# A nanobody against the Brix domain of Drosophila BRX1

A leucine on one strand of the target offers a binder two things at once: a nonpolar side chain to lean against and a backbone free to form hydrogen bonds. It lies beside an acidic loop in the Brix domain of the ribosome biogenesis protein BRX1 homolog from Drosophila melanogaster. Every structure and binding outcome described here is computed, not measured.

Target sequence: QRVLVFSARGISHRDRHLMKDIKTLMPHHRPESKMERSKTLSVVNEMCEMKHCNKAMLFEGRRKRDLYMWISNTSGSTGPSAKFLIENIHTMAELKMTGNCLRGSRPLLSFDSKFDELPHLKLLKELFVQTYSVPNHHPKSQPFVDHVFTFTYLDKRIWFRNFQILSEDGGLSEVGPRYVMNPVKIFDGSFT

Starting nanobody sequence: QLQLVESGGGLVQAGGSLRLSCTASGFTLLMGWFRQGPGKEREFVASINGIIDFTYYADSVKGRFTISRDNAKNTLYLQMNSLKSEDTAVYYCAALQFSSRFSSTDLDSYDYWGKGTRVTVSS

The predicted pose of the binder on its target:
């Protein structure tokens, strides 16, 4: 359905640009005010209920240096959830892309074959599909596909990239953003 | 770096078939076959874009050649049917591992090349 996308206080300016880029790619997102640092992560489940979201993507910083990203299935607080250290950020602006993803268009999702082989990646693939896919009947979705999100498993990390599909020969042009998800921990529950 | 090893070339009579193989030593985003006939420039034959599961063929081979890929074995295939003398060439496997922009038919899009395998079609 909907994904709550927001941050705790204290993320860097660059981290906020990445979050903005991701929101641009996810017409099914709902924004939210920055979360106070004093609140426990379990409050996100309550926020999702109030905002009618069944998934959450939360950005939090540590000492203005490290960016962590959580993705969680918050429906019934059942999870799973995953925490990633975000590395190697390149925003859309930094990549100087001229490609056009139609606002609200549905992406193809492409996964490295390891996502069908390794048990933890199978679980993450399901979570990524539920989070990044635009629902077929979403009011802001477009009827055709013009871009692809790629999830590549390399060096025990997951590389996210976004490409515009250019032509009939299957050519691609990277639009961005680009970032690396380093899995820190996967939880059975939502934020627990 | 990425290694590409072709096999399957040989001598075949016109109207016959051959199957070329190319094994890659690592991840590839795009793979393709190119060929170079005597006195000619290297030309595009077929490609497979594994990201969107899309195949593309040069007009000269459409309907006769089939490109496919076994992802578990990192192996690219070219099934060549109804061979003609014009198909005589050295066939090269090519691959792109990572890029921000590419065209499947452009030689310059591919960073890695095999040594090639010779196909001779006799009349």
């Amino acid at each position: 359905q909907r994904v709550l996308v927001f941050s705790a206080r204290g993320i860097s300016h660059r981290d906020r640009h990445l979050m903005k880029d991701i929101k641009t790619l996810m017409p099914h997102h709902r924004p939210e005010s920055k979360m106070e640092r004093s609140k426990t992560l379990s409050v996100v489940n309550e926020m999702c209920e109030m905002k009618h979201c069944n998934k959450a993507m939360l950005f939090e910083g540590r000492r203005k240096r490290d960016l962590y990203m959580w993705i969680s299935n918050t429906s019934g607080s059942t999870g799973p959830s995953a925490k990633f250290l975000i590395e190697n950020i390149h925003t859309m602006a930094e990549l100087k892309m001229t490609g056009n993803c139609l606002r609200g268009s549905r992406p193809l999702l492409s996964f490295d074959s390891k996502f069908d082989e390794l048990p933890h990646l199978k679980l993450l693939k399901e979570l990524f599909v539920q989070t990044y896919s635009v629902p077929n009947h979403h009011p802001k979705s477009q009827p055709f596909v013009d871009h692809v999100f790629t999830f590549t498993y390399l060096d025990k990390r997951i590389w996210f990239r976004n490409f515009q599909i250019l032509s009939e020969d299957g050519g691609l042009s990277e639009v961005g953003p680009r970032y690396v998800m380093n899995p820190v921990k996967i939880f059975d529950g939502s934020f627990t | 770096q990425l290694q590409l090893v072709e096999s399957g070339g040989g001598l075949v009579q016109a109207g016959g078939s051959l199957r070329l193989s190319c094994t890659a030593s690592g991840f590839t985003l795009l793979m393709g076959w190119f060929r170079q006939g005597p006195g000619k420039e290297r030309e595009f034959v077929a490609s497979i874009n594994g990201i969107i599961d899309f195949t593309y063929y040069a007009d000269s081979v459409k309907g006769r050649f089939t490109i496919s890929r076994d992802n578990a074995k990192n192996t690219l295939y070219l099934q060549m049917n109804s061979l003609k003398s014009e198909d005589t060439a050295v066939y090269y496997c090519a691959a792109l591992q990572f890029s921000s922009r590419f065209s499947s038919t452009d030689l310059d899009s591919y960073d890695y090349w095999g040594k090639g395998t010779r196909v001779t079609v006799s009349s």

Numbering is sequential along each chain and follows no antibody scheme. Each mutant is compared with the parent sequence, the best design up to that point, and only a mutant that improves on it is carried forward.

## Around the target's Leu172 and acidic loop

The first mutant combines Ile52 to Thr in the nanobody's CDR2 with Ser100 to Leu in CDR3, and is expected to hurt binding severely. In the parent sequence, Ile52 rests against target Leu108, Val148, Ile165 and Gly170, while Ser100 pairs its backbone with that of target Glu174. The mutant cannot be placed reliably on the target. Threonine may suit the nonpolar patch poorly, but the two mutations cannot be judged separately.

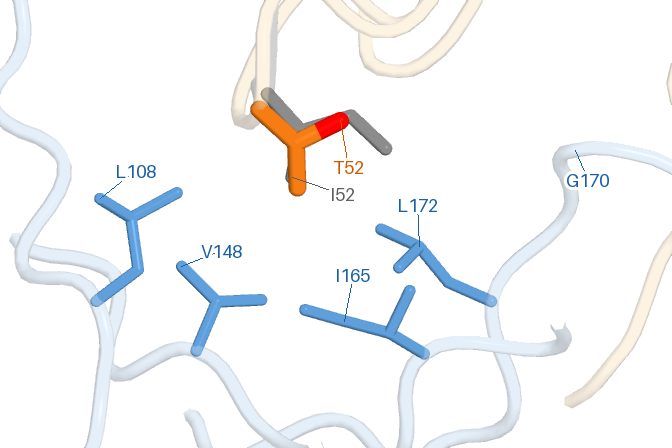
Ile52 to Thr, with the old side chain gray, the new one orange, and target Leu108, Val148, Ile165, Gly170 and Leu172 blue. Dashes in these pictures mark polar contacts in a single prediction; some don't hold up in repeat predictions, and the text doesn't count them.

Ser104 to Gly is expected to make little difference. Glycine gives up the serine's hydrogen bonds to target Asp169, but the binder's neighbouring Thr105 gains one to the same aspartate, which may compensate.

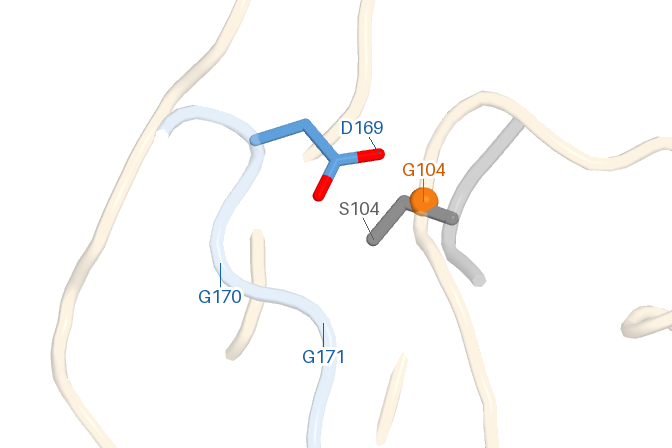
Ser104 to Gly beside target Asp169, Gly170 and Gly171.

Pairing Phe27 to Tyr in CDR1 with Arg101 to Met leaves predicted binding about the same. Tyrosine keeps the contact with target Thr152 and adds Leu154, while methionine lies against target Leu166 and Ser173 as arginine did. Each replacement seems able to do its predecessor's packing.

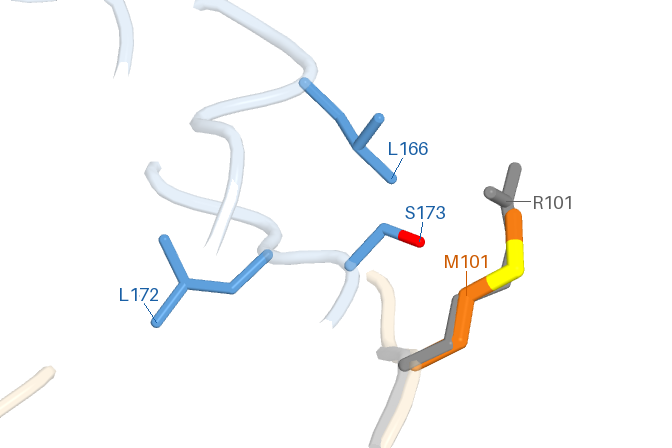
Arg101 to Met with target Leu166, Leu172 and Ser173.

Together, Asn49 to Leu and Ile51 to Ser are expected to help, and both enter the parent sequence. Position 49 trades a hydrogen bond to the backbone of target Gly170 for packing against Val148 and Leu172. Position 51 leaves those two target residues and Thr150, keeps its backbone bond to Ser110, and adds a hydrogen bond to the backbone of Phe111. The positions appear to exchange polar and nonpolar roles, so the credit belongs to the pair. Nearby, binder Phe54 loses contact with target Glu168 and Asp169.

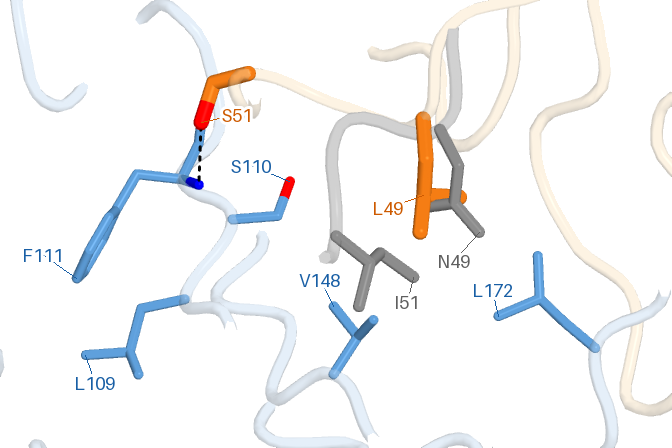
Asn49 to Leu and Ile51 to Ser near target Ser110, Phe111, Val148 and Leu172, with the old binder laid onto the new pose.

No real change is expected from Leu49 to Ile. The isomer retains target Leu172 but not Val148, suggesting some freedom in the shape of a nonpolar side chain here. Leucine stays.

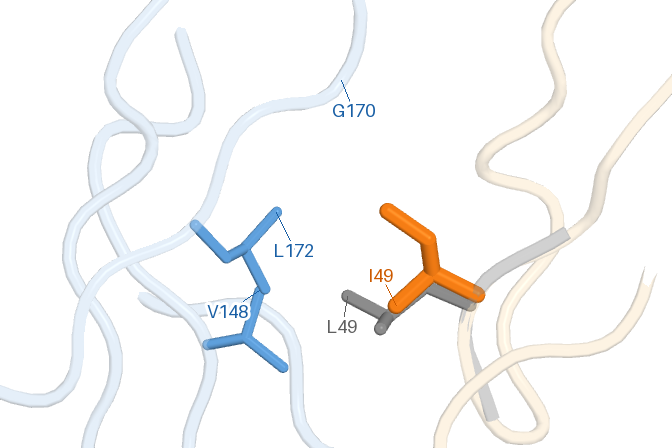
Leu49 to Ile with target Val148, Gly170 and Leu172.

Phe102 to Leu is expected to hurt greatly. The phenylalanine lies against target Phe163 and Leu172 and pairs its backbone with Leu172, whereas the mutant has no dependable binding position. A smaller side chain without the ring probably fails to anchor CDR3 along this strand.

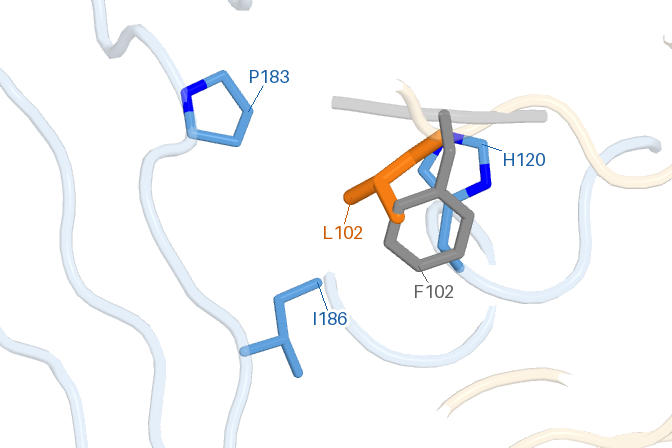
Phe102 to Leu, with the old binder laid onto the new pose and target His120, Pro183 and Ile186 drawn.

Changing Leu49 to Gln is expected to hurt badly as well. Leucine's contacts with target Val148 and Leu172 give way to an uncertain complex. Although the starting design had asparagine here, a longer amide may fit this nonpolar surface poorly, especially without the binder's Ile51 to cover it.

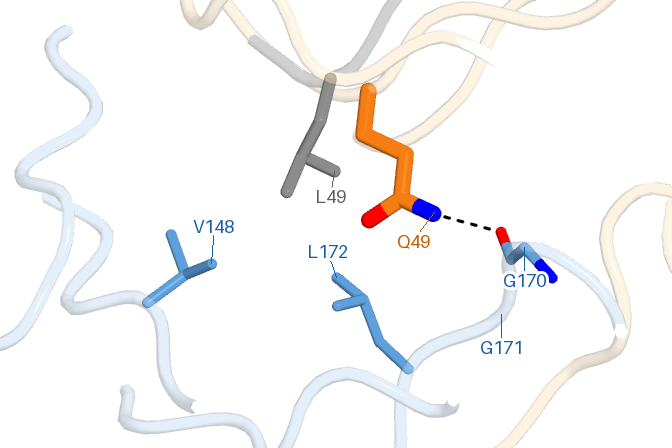
Leu49 to Gln among target Val148, Gly170, Gly171 and Leu172.

Tyr56 to Ser is expected to be roughly neutral. The ring lies over target Asp169 and Gly170, while serine only grazes Gly170, so this packing on the loop appears to contribute little.

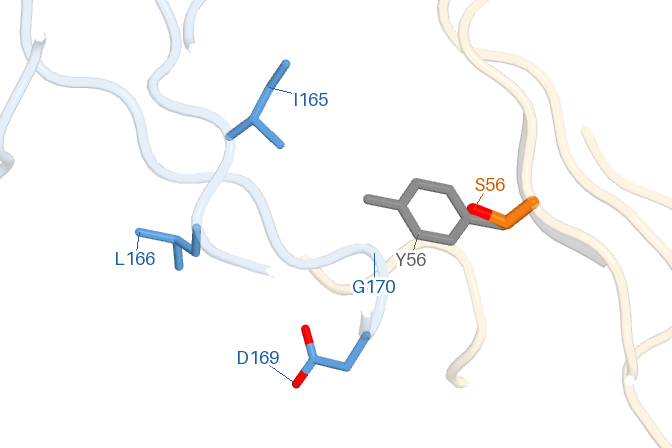
Tyr56 to Ser near target Ile165, Leu166, Asp169 and Gly170.

## Across the face and edges of the sheet

Phe54 to Glu is expected to hurt. In the parent sequence the ring touches target Leu108 and Ile165, and glutamate keeps only Leu108. Besides reducing nonpolar contact, it may bring an unwelcome negative charge close to target Glu168 and Asp169.

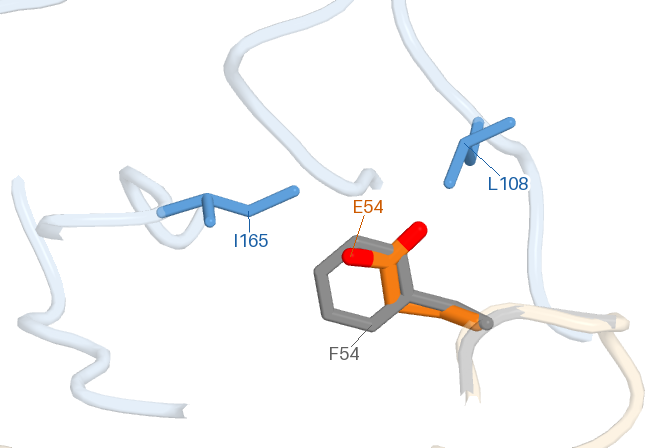
Phe54 to Glu with target Leu108 and Ile165.

With Ser100 to Tyr, binding is expected to suffer. The backbone pairing with target Glu174 survives, but the serine's additional hydrogen bonds to Glu174 and Arg178 disappear. Tyrosine presumably holds its hydroxyl too far from the main chain to replace them.

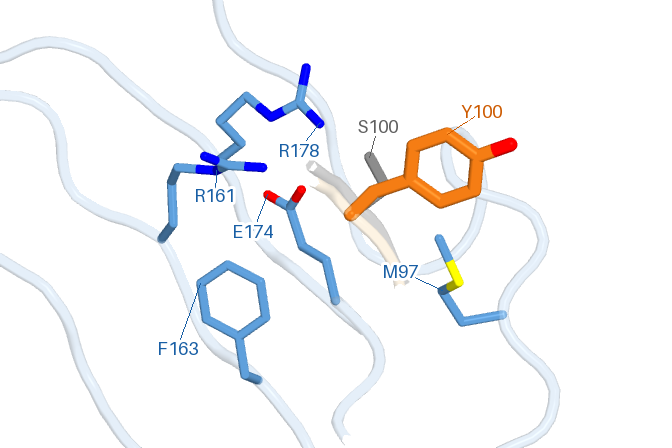
Ser100 to Tyr near target Arg161, Phe163, Glu174 and Arg178.

Gly50 to Gln is expected to hurt severely. Glycine only brushes target Ser110. In the mutant, position 50 makes a backbone hydrogen bond to that serine, binder Ser51 loses its own, and binder Ile52 leaves target Val148. Adding a side chain seems to rearrange CDR2, at a cost that a new salt bridge from binder Asp53 to target Lys140 does not repay.

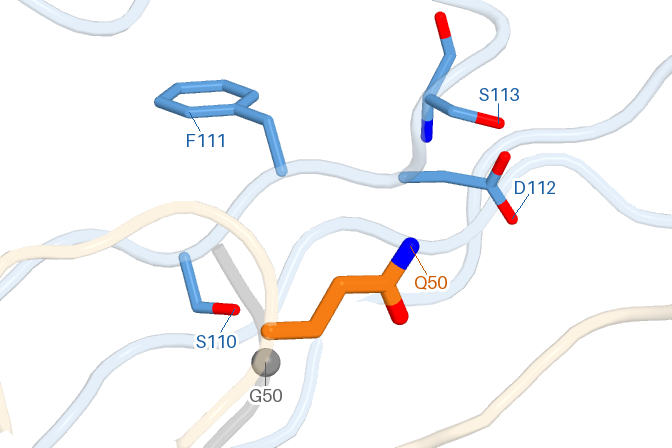
Gly50 to Gln beside target Ser110, Phe111, Asp112 and Ser113.

The combination of Ser51 to Pro and Ser100 to Thr is expected to hurt greatly. The first serine hydrogen-bonds to target Ser110 and Phe111, the second to Glu174 and Arg178, and the mutant yields no trustworthy complex. Proline lacks both a hydroxyl and a backbone NH, while threonine adds a branch near the main chain. Either or both could be responsible.

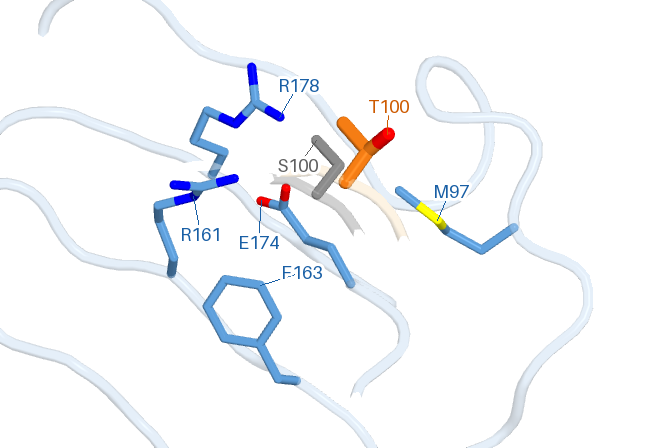
Ser100 to Thr near target Arg161, Phe163, Glu174 and Arg178.

Phe27 to Gln is expected to hurt. Both side chains touch target Asp112 and Thr152, so the local contacts do not explain the result. An aromatic ring may cover this surface better, which would fit the tolerance of tyrosine in the earlier double mutant.

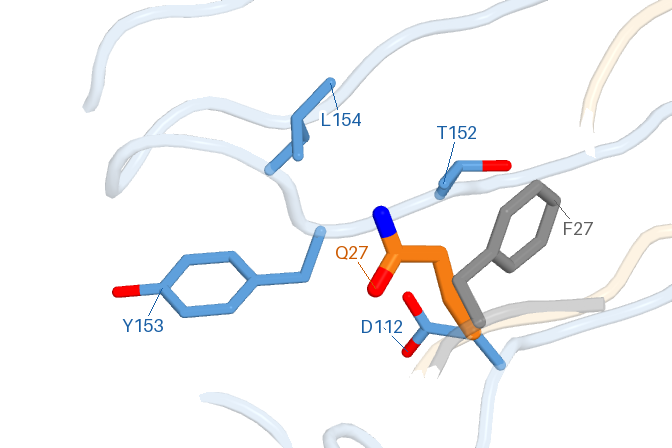
Phe27 to Gln with target Asp112, Thr152, Tyr153 and Leu154.

A large loss is expected from Ile52 to Gln. Isoleucine sits against target Leu108, Leu109, Ser110 and Val148. Glutamine instead hydrogen-bonds to target Ser110 and Thr152 and to the backbones of Phe111, Asp112 and Phe151. In this altered pose, binder Phe27 and Leu29 lose packing, and binder Asp53 approaches the like-charged target Asp116. The new hydrogen bonds apparently cannot make up for the lost nonpolar fit.

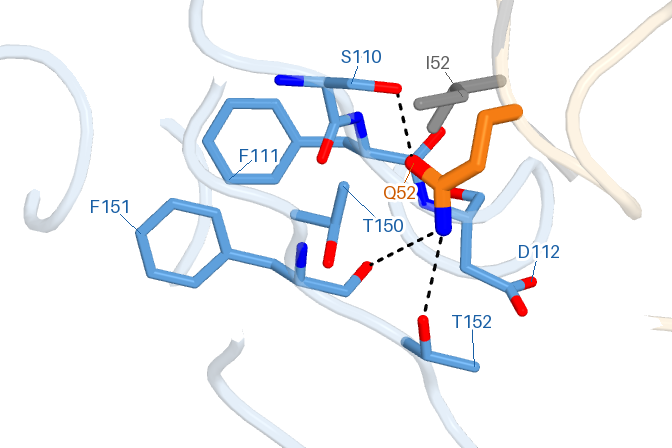
Ile52 to Gln near target Ser110, Phe111, Asp112, Phe151 and Thr152, with the old binder laid onto the new pose.

## The acidic loop and its flanking strands

Ser104 to Ala is expected to help slightly and joins the parent sequence. Alanine keeps the backbone pairing and packing with target Gly170, dropping only the hydroxyl's hydrogen bond. As with glycine, the hydroxyl looks dispensable, though the contacts do not account for the small gain.

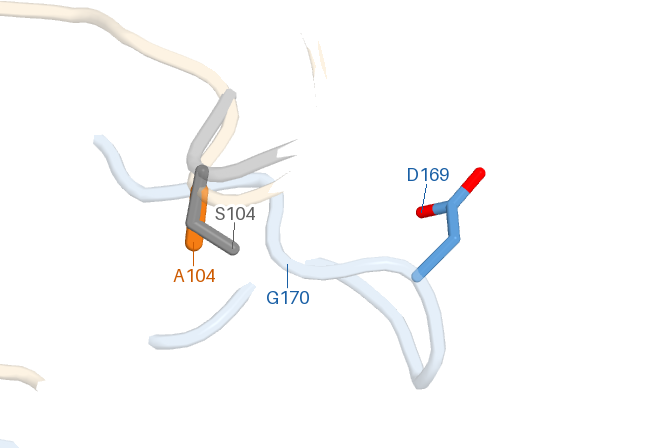
Ser104 to Ala beside target Asp169 and Gly170.

Introduced together, Ser99 to Trp and Ser103 to Leu are expected to hurt badly. Ser99 bonds through its backbone to target Arg161, and Ser103 skims target Asp169, Gly170 and Gly171. The mutant has no reliable placement. Extra bulk may crowd CDR3, although it is unclear at which position.

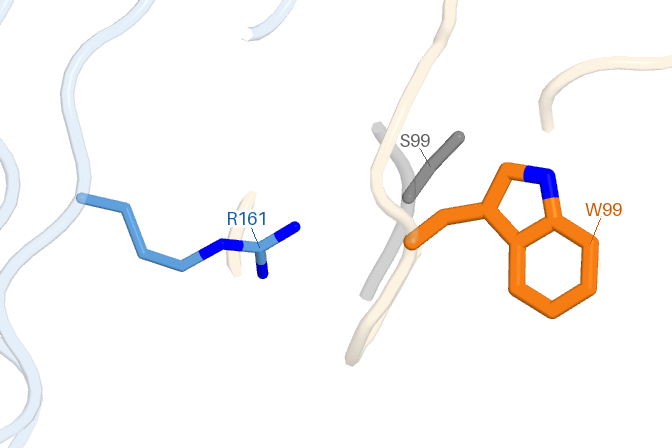
Ser99 to Trp with target Arg161.

Phe54 to Ser is expected to hurt. The ring's packing against target Leu108 and Ile165 shrinks to a faint touch on Leu108. Serine is uncharged, which suggests that losing the packing is costly in itself when nothing replaces it.

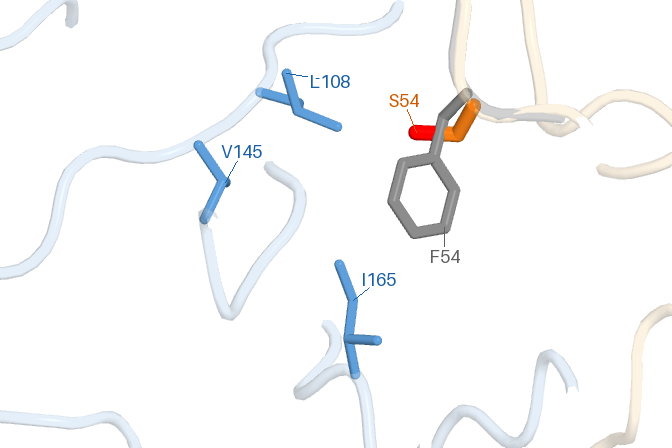
Phe54 to Ser near target Leu108, Val145 and Ile165.

Phe54 to Lys is expected to help and is kept. Lysine gives up target Leu108 but stays against Ile165 and forms a salt bridge with Glu168. Its methylene chain probably supplies part of the ring's packing while its amine complements the acidic loop, a combination that neither glutamate nor serine offers.

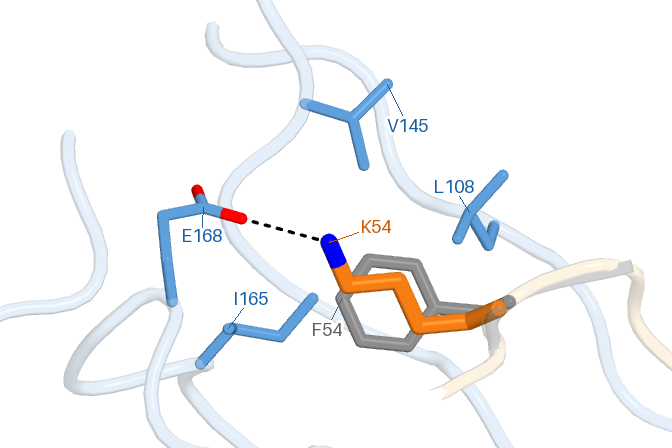
Phe54 to Lys with target Leu108, Val145, Ile165 and Glu168.

## The interface as a whole

The best design carries Asn49 to Leu, Ile51 to Ser, Phe54 to Lys and Ser104 to Ala. It is predicted to bind far better than the starting nanobody, and its interface is modelled with confidence.

Final nanobody sequence: QLQLVESGGGLVQAGGSLRLSCTASGFTLLMGWFRQGPGKEREFVASILGSIDKTYYADSVKGRFTISRDNAKNTLYLQMNSLKSEDTAVYYCAALQFSSRFSATDLDSYDYWGKGTRVTVSS

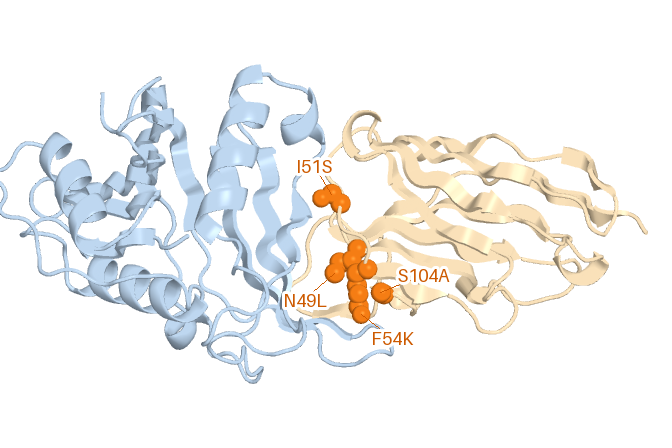
The whole final complex, with the target pale blue, the binder pale orange and the side chains that differ from the start as orange spheres.

The predictions favor a binder that covers the nonpolar face of the target's sheet. They prefer phenylalanine at binder position 102 against target Phe163 and Leu172, isoleucine at 52 against Leu108 and Val148, and an aromatic ring at 27 over Thr152. Leucine or isoleucine suits position 49, alongside serine at 51.

Around that core, they favor serine at binder position 100 for hydrogen bonds to target Glu174 and Arg178, glycine at 50, and lysine at 54 to reach target Glu168. Alanine has a slight edge among the small residues tried at binder position 104, while 56 and 101 appear more permissive. The predictions disfavor glutamine at 27, 49, 50 or 52, an acidic or very short side chain at 54, and a bulky one at 100. Proline at 51 and large residues at 99 and 103 also warrant caution, though that evidence comes only from double mutants.